User: The target is the dihydrolipoyllysine-residue acetyltransferase component of the pyruvate dehydrogenase complex.

Target sequence: GGSHHHHHHGMARLENLYFQGSSYPPHMQVLLPALSPTMTMGTVQRWEKKVGEKLSEGDLLAEIETDKATIGFEVQEEGYLAKILVPEGTRDVPLGTPLCIIVEKEADISAFADYRPTEVTDLKPQVP

Starting minibinder: STFTGQQLFNYFLQMFFQQLASSGGDGSDRQTVQRQYDQFQQQFRRFRRRLRRLRRQRAARRRR

Predicted complex (target, then binder):
């Protein structure tokens, strides 16, 4: 092989792209579900759990106010509350909006301290 | 798993409200809709417990 190779020229740039595309630990987004055919929005009145708390199926997670009902939204999975994405008191939250992040392992909670949903407008660049 | 408990909840909730609308129940007063949601949540909770039991039974048999 007298051939010329260029393999290691782009590693730093690829590393930056991979970090932005890196997956988080196993987790689940809890979405605001459709609660009626005419419902398009809801209000997160309050959170009943805090970040870091253990979640058991059936625990009250949040209260969602709609034009039809006040819904006590219960935990459907065992785990830990890793991040609240929609603060309590937020009105006019569209259906399908991610409300929070739940993880299976307590050790994974900290990985979501800087979690940014796609609609987050973080214009501050991260300086390594 | 194919579906998380939350995804199953969302799917069945949508079916519940579609069925409610088909029967005219979505025009009911707030208290009536609230009671129907509470009943749905209780039924769904029972369904989820049953699925967990079945999954645990399958896992125990696979260790043979």
């Amino acid at each position: 092989g007298g051939s010329h190779h260029h393999h290691h020229h782009g590693m730093a740039r690829l590393e930056n792209l991979y970090f932005q595309g890196s997956s988080y630990p196993p987790h689940m987004q809890v979405l605001l579900p459709a609660l009626s055919p005419t419902m398009t929005m809801g209000t997160v009145q309050r959170w009943e759990k805090k970040v870091g708390e253990k979640l058991s199926e059936g625990d009250l997670l949040a209260e969602i106010e709609t034009d039809k009902a006040t819904i006590g939204f219960e935990v459907q999975e065992e785990g830990y509350l890793a991040k609240i994405l929609v603060p309590e008191g937020t009105r006019d939250v569209p259906l399908g909006t991610p409300l929070c992040i739940i993880v299976e392992k307590e050790a994974d909670i900290s990985a979501f301290a800087d979690y940014r949903p796609t609609e987050v407008t973080d214009l501050k660049p991260q300086v390594p | 798993s194919t579906f998380t408990g939350q995804q199953l909840f969302n799917y069945f909730l949508q079916m519940f409200f579609q069925q409610l609308a088909s029967s005219g129940g979505d025009g009911s007063d707030r208290q009536t809709v609230q009671r129907q949601y509470d009943q749905f949540q209780q039924q769904f909770r029972r369904f989820r417990r049953r699925l967990r039991r079945l999954r645990r039974q399958r896992a125990a048999r696979r260790r043979r």

Every structure and outcome here is a computed prediction, not a laboratory measurement.

The first mutant combines V33T, Q41S and R49T. Binder V33 grazes target K68, Q41 hydrogen-bonds to and packs against target E74, and R49 has no lasting contact. Assess whether these mutations damage binding.

Model: They don't; predicted binding is stable, and the starting design remains the current lead. T33 rests against target K68 and A69, S41 keeps the E74 hydrogen bond, and T49 makes no steady contact. Small gains and losses may cancel.

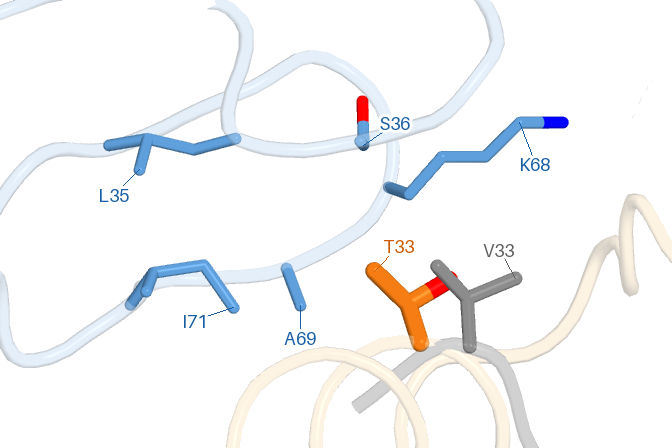
V33T near target K68 and A69, with the old side chain gray, the new one orange and target residues blue. Dashes in these pictures mark polar contacts in a single prediction; only those that persist from model to model count as bonds in the text.

User: Binder R30, in the second helix, forms a salt bridge with target E65, hydrogen-bonds to T70 and the backbone of T66, D67 and A69, and packs against K68 and A69. Does R30A weaken or strengthen binding?

Model: It strengthens predicted binding, and this mutant becomes the current lead. A30 touches only target A69, while binder V33 gains target S36. The contacts alone don't explain the improvement, though a long, positive side chain may be costly to hold beside target K68.

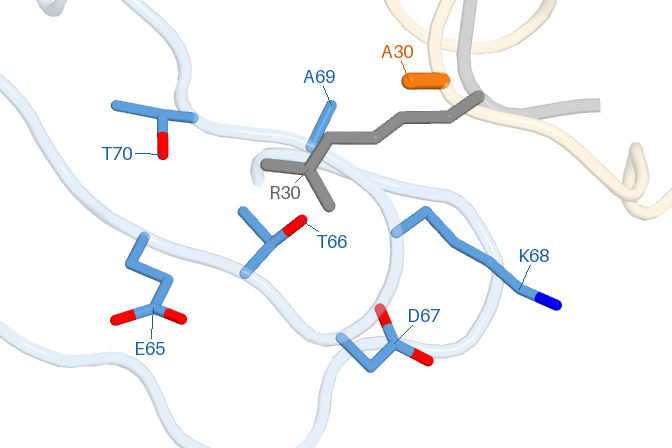
R30A beside target residues E65 through T70.

User: Binder V33 now lies against target S36 and K68. If V33D were adopted, would it be worth keeping?

Model: No, predicted binding declines. D33 keeps target S36 but loses K68, forming no salt bridge despite their opposite charges. A carboxylate probably gives up too much contact with water here.

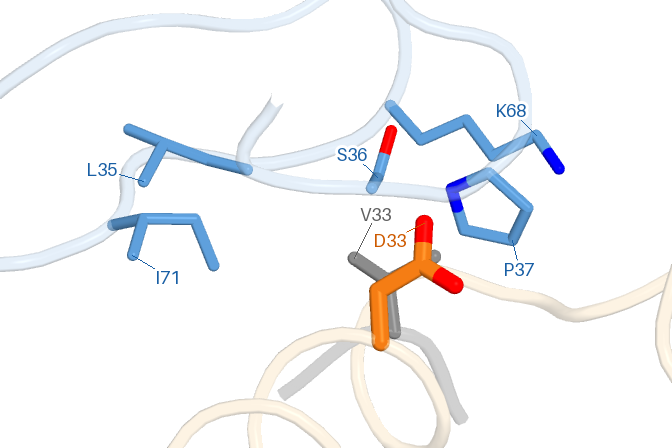
V33D among target L35, S36, P37, K68 and I71.

User: Binder F9 packs against target F73 and Q76, F17 covers the target's A34–P37 loop, and R45 pairs with target E74. If F9Y, F17M and R45Y were made, would binding suffer?

Model: No, it is predicted to hold steady, so the current lead stays. Y9 and M17 keep the same partners, Y45 hydrogen-bonds to target E74 and Q76, and binder F3 picks up target E77, I102 and V103. Preserved bulk and new contacts may offset the lost salt bridge.

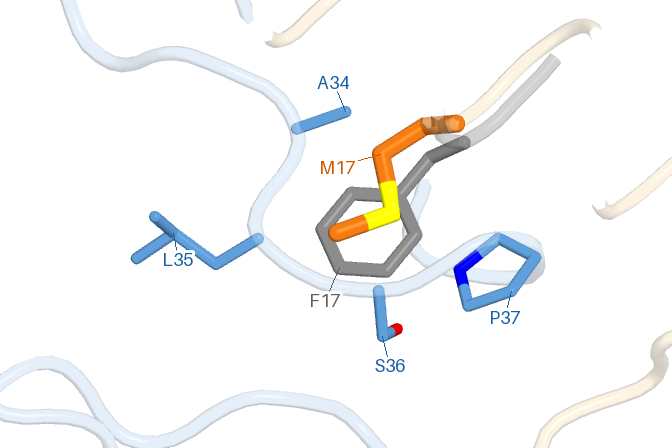
F17M against target A34, L35, S36 and P37.

User: Next come F17A, A30Q and Q41E. Binder F17 covers that same loop, A30 touches target A69, and Q41 hydrogen-bonds to target E74. Assess whether they damage binding.

Model: They do; predicted binding suffers badly, and no reliable bound arrangement emerges. Alanine removes a large nonpolar surface, glutamine may crowd target A69, and glutamate could repel target E74. Their shares can't be separated.

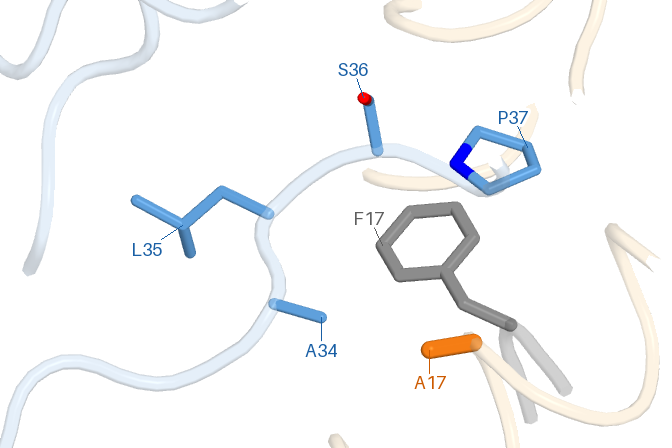
F17A, laid onto the earlier design's pose, beside target A34 through P37.

User: Binder Q6 packs against target M28, V30, Q76 and E77, with backbone-mediated hydrogen bonds to the last two. F9 touches target F73 and Q76, and V33 touches target S36 and K68. Do Q6R, F9Y and V33H weaken or strengthen binding?

Model: They weaken it sharply in the prediction, leaving the binder's placement uncertain. F9Y was tolerated in another combination, so suspicion leans toward Q6R or V33H, but this mutant isolates neither.

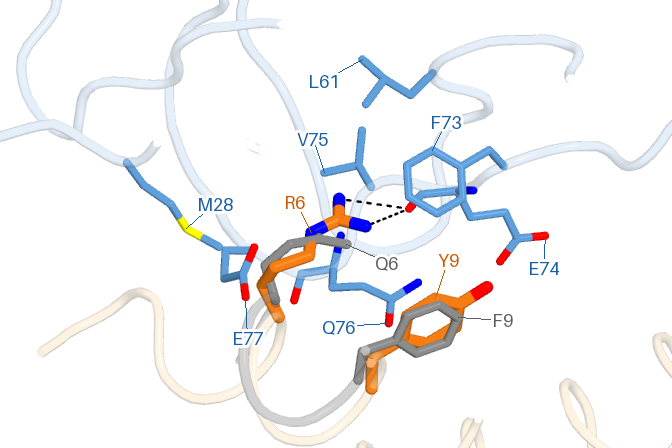
Q6R and F9Y near target M28, F73, Q76 and E77.

User: If V33I were adopted, enlarging the binder side chain against target S36 and K68, would it be worth keeping?

Model: Not especially; computed binding barely changes, and valine stays. I33 also reaches target P37 and A69. The site seems to accept modest, uncharged, branched side chains without rewarding extra contact.

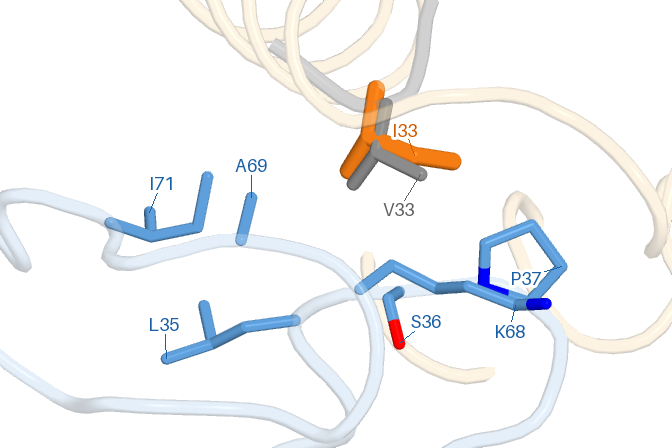
V33I among target S36, P37, K68 and A69.

User: Binder R48 forms a salt bridge with target E57. If R48A were made, would binding suffer?

Model: No, it is expected to hold steady, and the mutation isn't carried forward. A48 has no lasting target contact. The bridge may be dispensable because binder R52 also pairs with target E57.

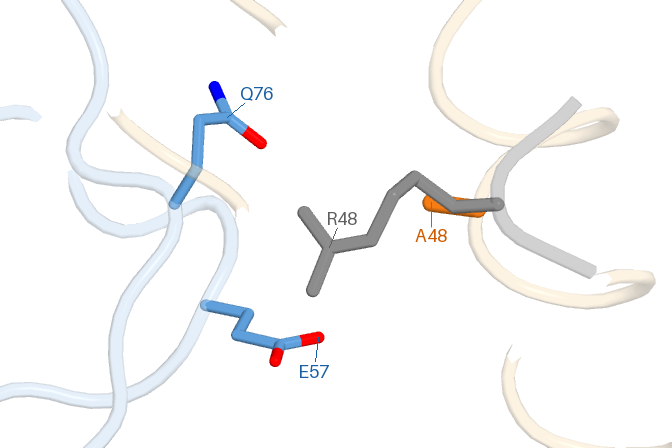
R48A near target E57 and Q76.

User: Binder Q36 only brushes target P37. Assess whether Q36M damages binding.

Model: It doesn't; modelled binding is stable, and the current lead is unchanged. M36 makes no steady contact, suggesting that this position is too peripheral for a nonpolar side chain to help.

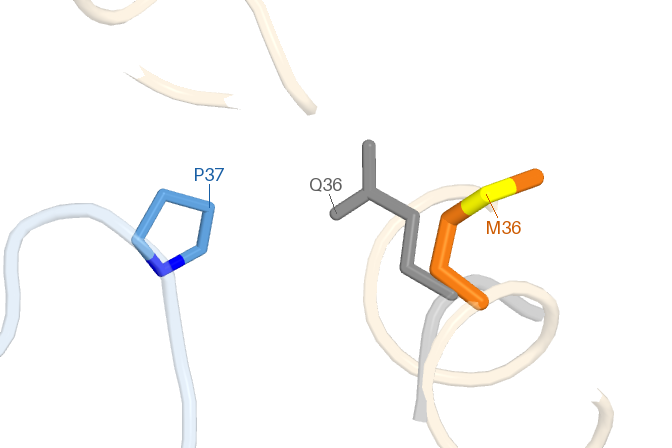
Q36M near target P37.

User: Binder F17 covers target A34–P37, Y37 packs against target L35 and I71 and hydrogen-bonds to the G72 backbone, and R52 pairs with target E57. Do F17L, Y37L and R52Y weaken or strengthen binding?

Model: They greatly weaken predicted binding, and no trustworthy complex results. Two aromatic rings, a hydrogen-bonding hydroxyl and a positive charge disappear together, so no single loss can be blamed.

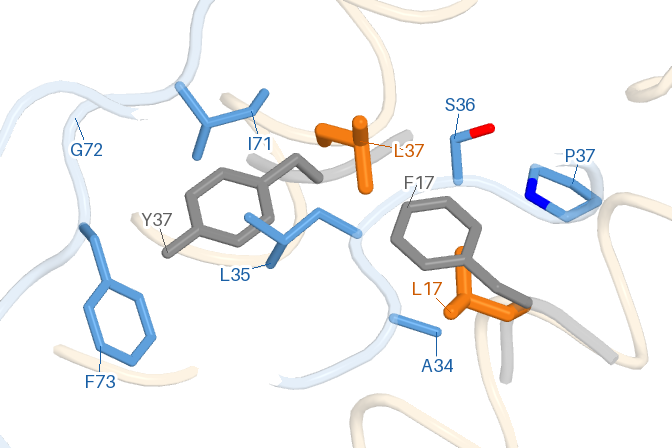
F17L and Y37L beside target A34 through P37 and I71 through F73.

User: If Y37Q alone were adopted, replacing the binder tyrosine that meets target L35, I71 and G72, would it be worth keeping?

Model: No, computed binding declines. Q37 still touches target I71 but trades its L35 packing and G72 bond for a hydrogen bond to the L35 backbone. Binder Q41 switches its hydrogen bond from target E74 to G72. Tyrosine probably fits better because it both covers nonpolar side chains and reaches the strand's backbone.

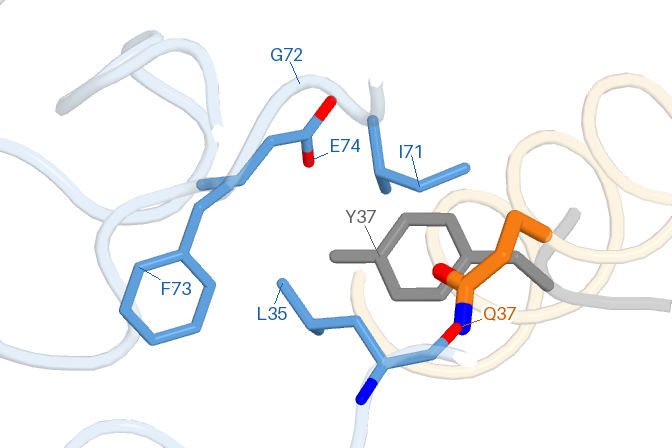
Y37Q among target L35, I71, G72, F73 and E74.

User: If F17W were made, where the binder's phenylalanine lies across target A34–P37, would binding suffer?

Model: No, predicted binding actually improves, making this the current lead. W17 keeps all of that packing and adds a hydrogen bond to the target's A34 backbone, while binder L13 gains target L35. The broad indole ring, with an NH that phenylalanine lacks, likely suits a loop offering both nonpolar surface and an accessible carbonyl.

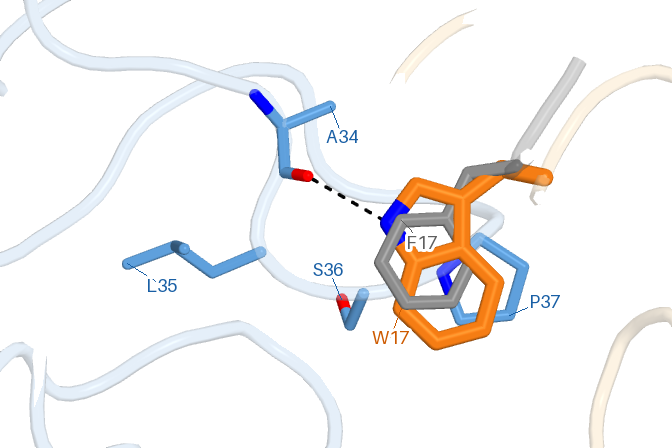
F17W against target A34, L35, S36 and P37.

User: Now take F9S, A30V and F44M. Binder F9 touches target F73 and Q76, A30 touches target A69, and F44 touches target Q76. Assess whether they damage binding.

Model: They do, severely, and the prediction finds no dependable binding position. Removing both rings around target Q76 is a plausible cause, but crowding or helix destabilization by the valine could contribute.

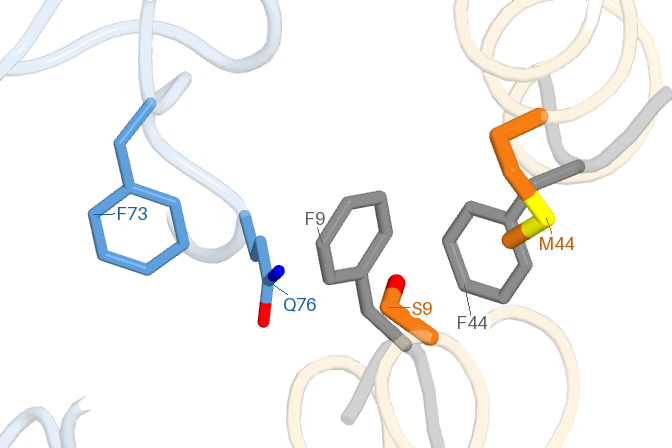
F9S and F44M near target F73 and Q76.

User: Binder G5, early in the first helix, hydrogen-bonds through its backbone to target E77. Does G5M weaken or strengthen binding?

Model: It strengthens modelled binding and joins the current lead. M5 keeps that bond and packs against target Q76, while binder R48 shifts its hydrogen bond from that residue's backbone to its side chain. Methionine probably helps by adding contact surface, and it also favors a helix more than glycine does.

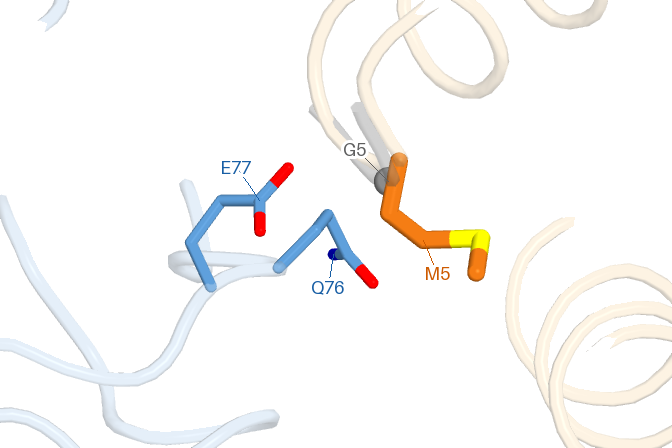
G5M beside target Q76 and E77.

User: Binder A21 and R46 have no steady target contacts, and Q41 hydrogen-bonds to target E74. If A21R, Q41L and R46P were adopted, would they be worth keeping?

Model: Yes, predicted binding improves, and all three enter the current lead. R21 reaches target P37, L41 packs against target E74 without the hydrogen bond, and P46 stays off the interface. The new packing may be responsible, but no mutation is isolated. Proline usually disrupts helices, so its inclusion is no general recommendation.

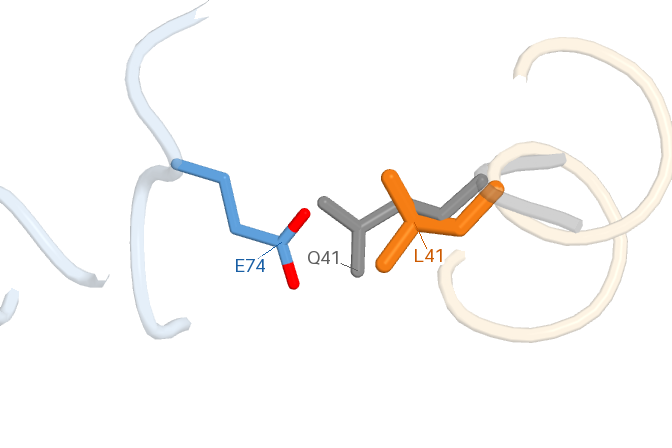
Q41L beside target E74.

User: Binder Q6 still sits against target M28, V30, Q76 and E77, hydrogen-bonding to the last two. If Q6R alone were made, would binding suffer?

Model: Yes, predicted binding suffers, so glutamine stays. R6 gains target F73 and a bond to the E74 backbone but loses the hydrogen bonds to Q76 and E77. Binder F9 loses target F73, and binder F44 and R52 lose target Q76. The longer side chain seems to unsettle its neighbors, which may also have contributed to the earlier Q6R combination's decline.

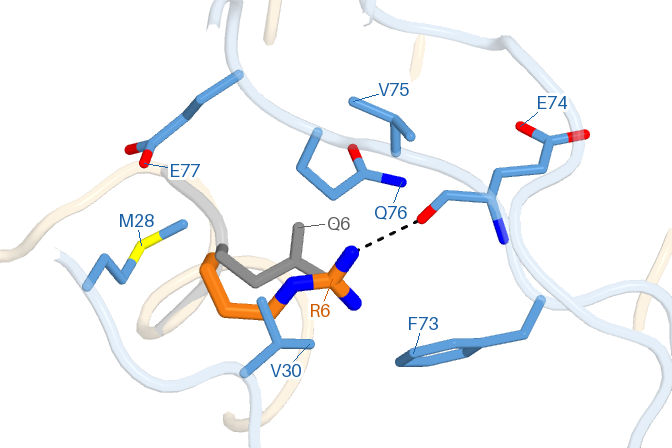
Q6R among target M28, V30 and F73 through E77.

User: Which design is best overall, and what does this target want from a binder?

Model: The best carries G5M, F17W, A21R, R30A, Q41L and R46P. It is predicted to bind far better than the starting design, with a confidently modelled interface.

Final sequence: STFTMQQLFNYFLQMFWQQLRSSGGDGSDAQTVQRQYDQFLQQFRPFRRRLRRLRRQRAARRRR

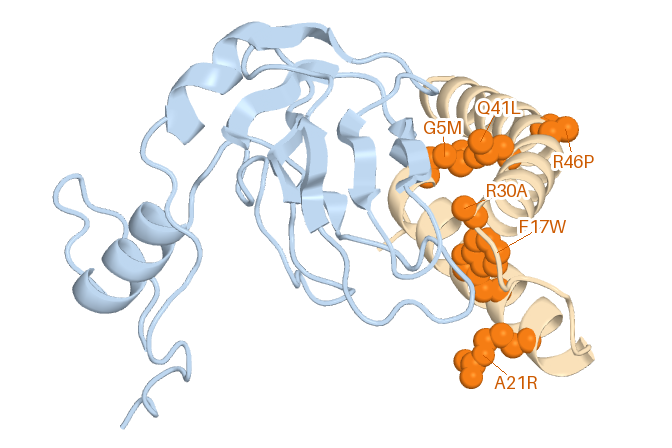
The final complex, with the target pale blue, the binder pale orange and side chains that differ from the start as orange spheres.

The predictions favor large side chains that combine packing with hydrogen bonds to the target's backbone: binder W17 on the target's A34–P37 loop, and binder Y37 against target L35, I71 and G72. Around target Q76 and E77, they favor methionine at binder position 5 and glutamine at 6, with rings at 9 and 44 as probable support.

Near target K68 and A69, they favor alanine at binder position 30 and a modest, uncharged side chain at 33. Binder R45, R48 and R52 complement target E74, E57 and E77, although the salt bridges from 45 and 48 each look replaceable. Binder R21 and L41 have support only as part of a combination.

The predictions argue against arginine at binder positions 6 and 30, aspartate at 33 and glutamine at 37. Less certainly, they discourage stripping bulk from 9 or 17, or placing a negative charge at 41 beside target E74.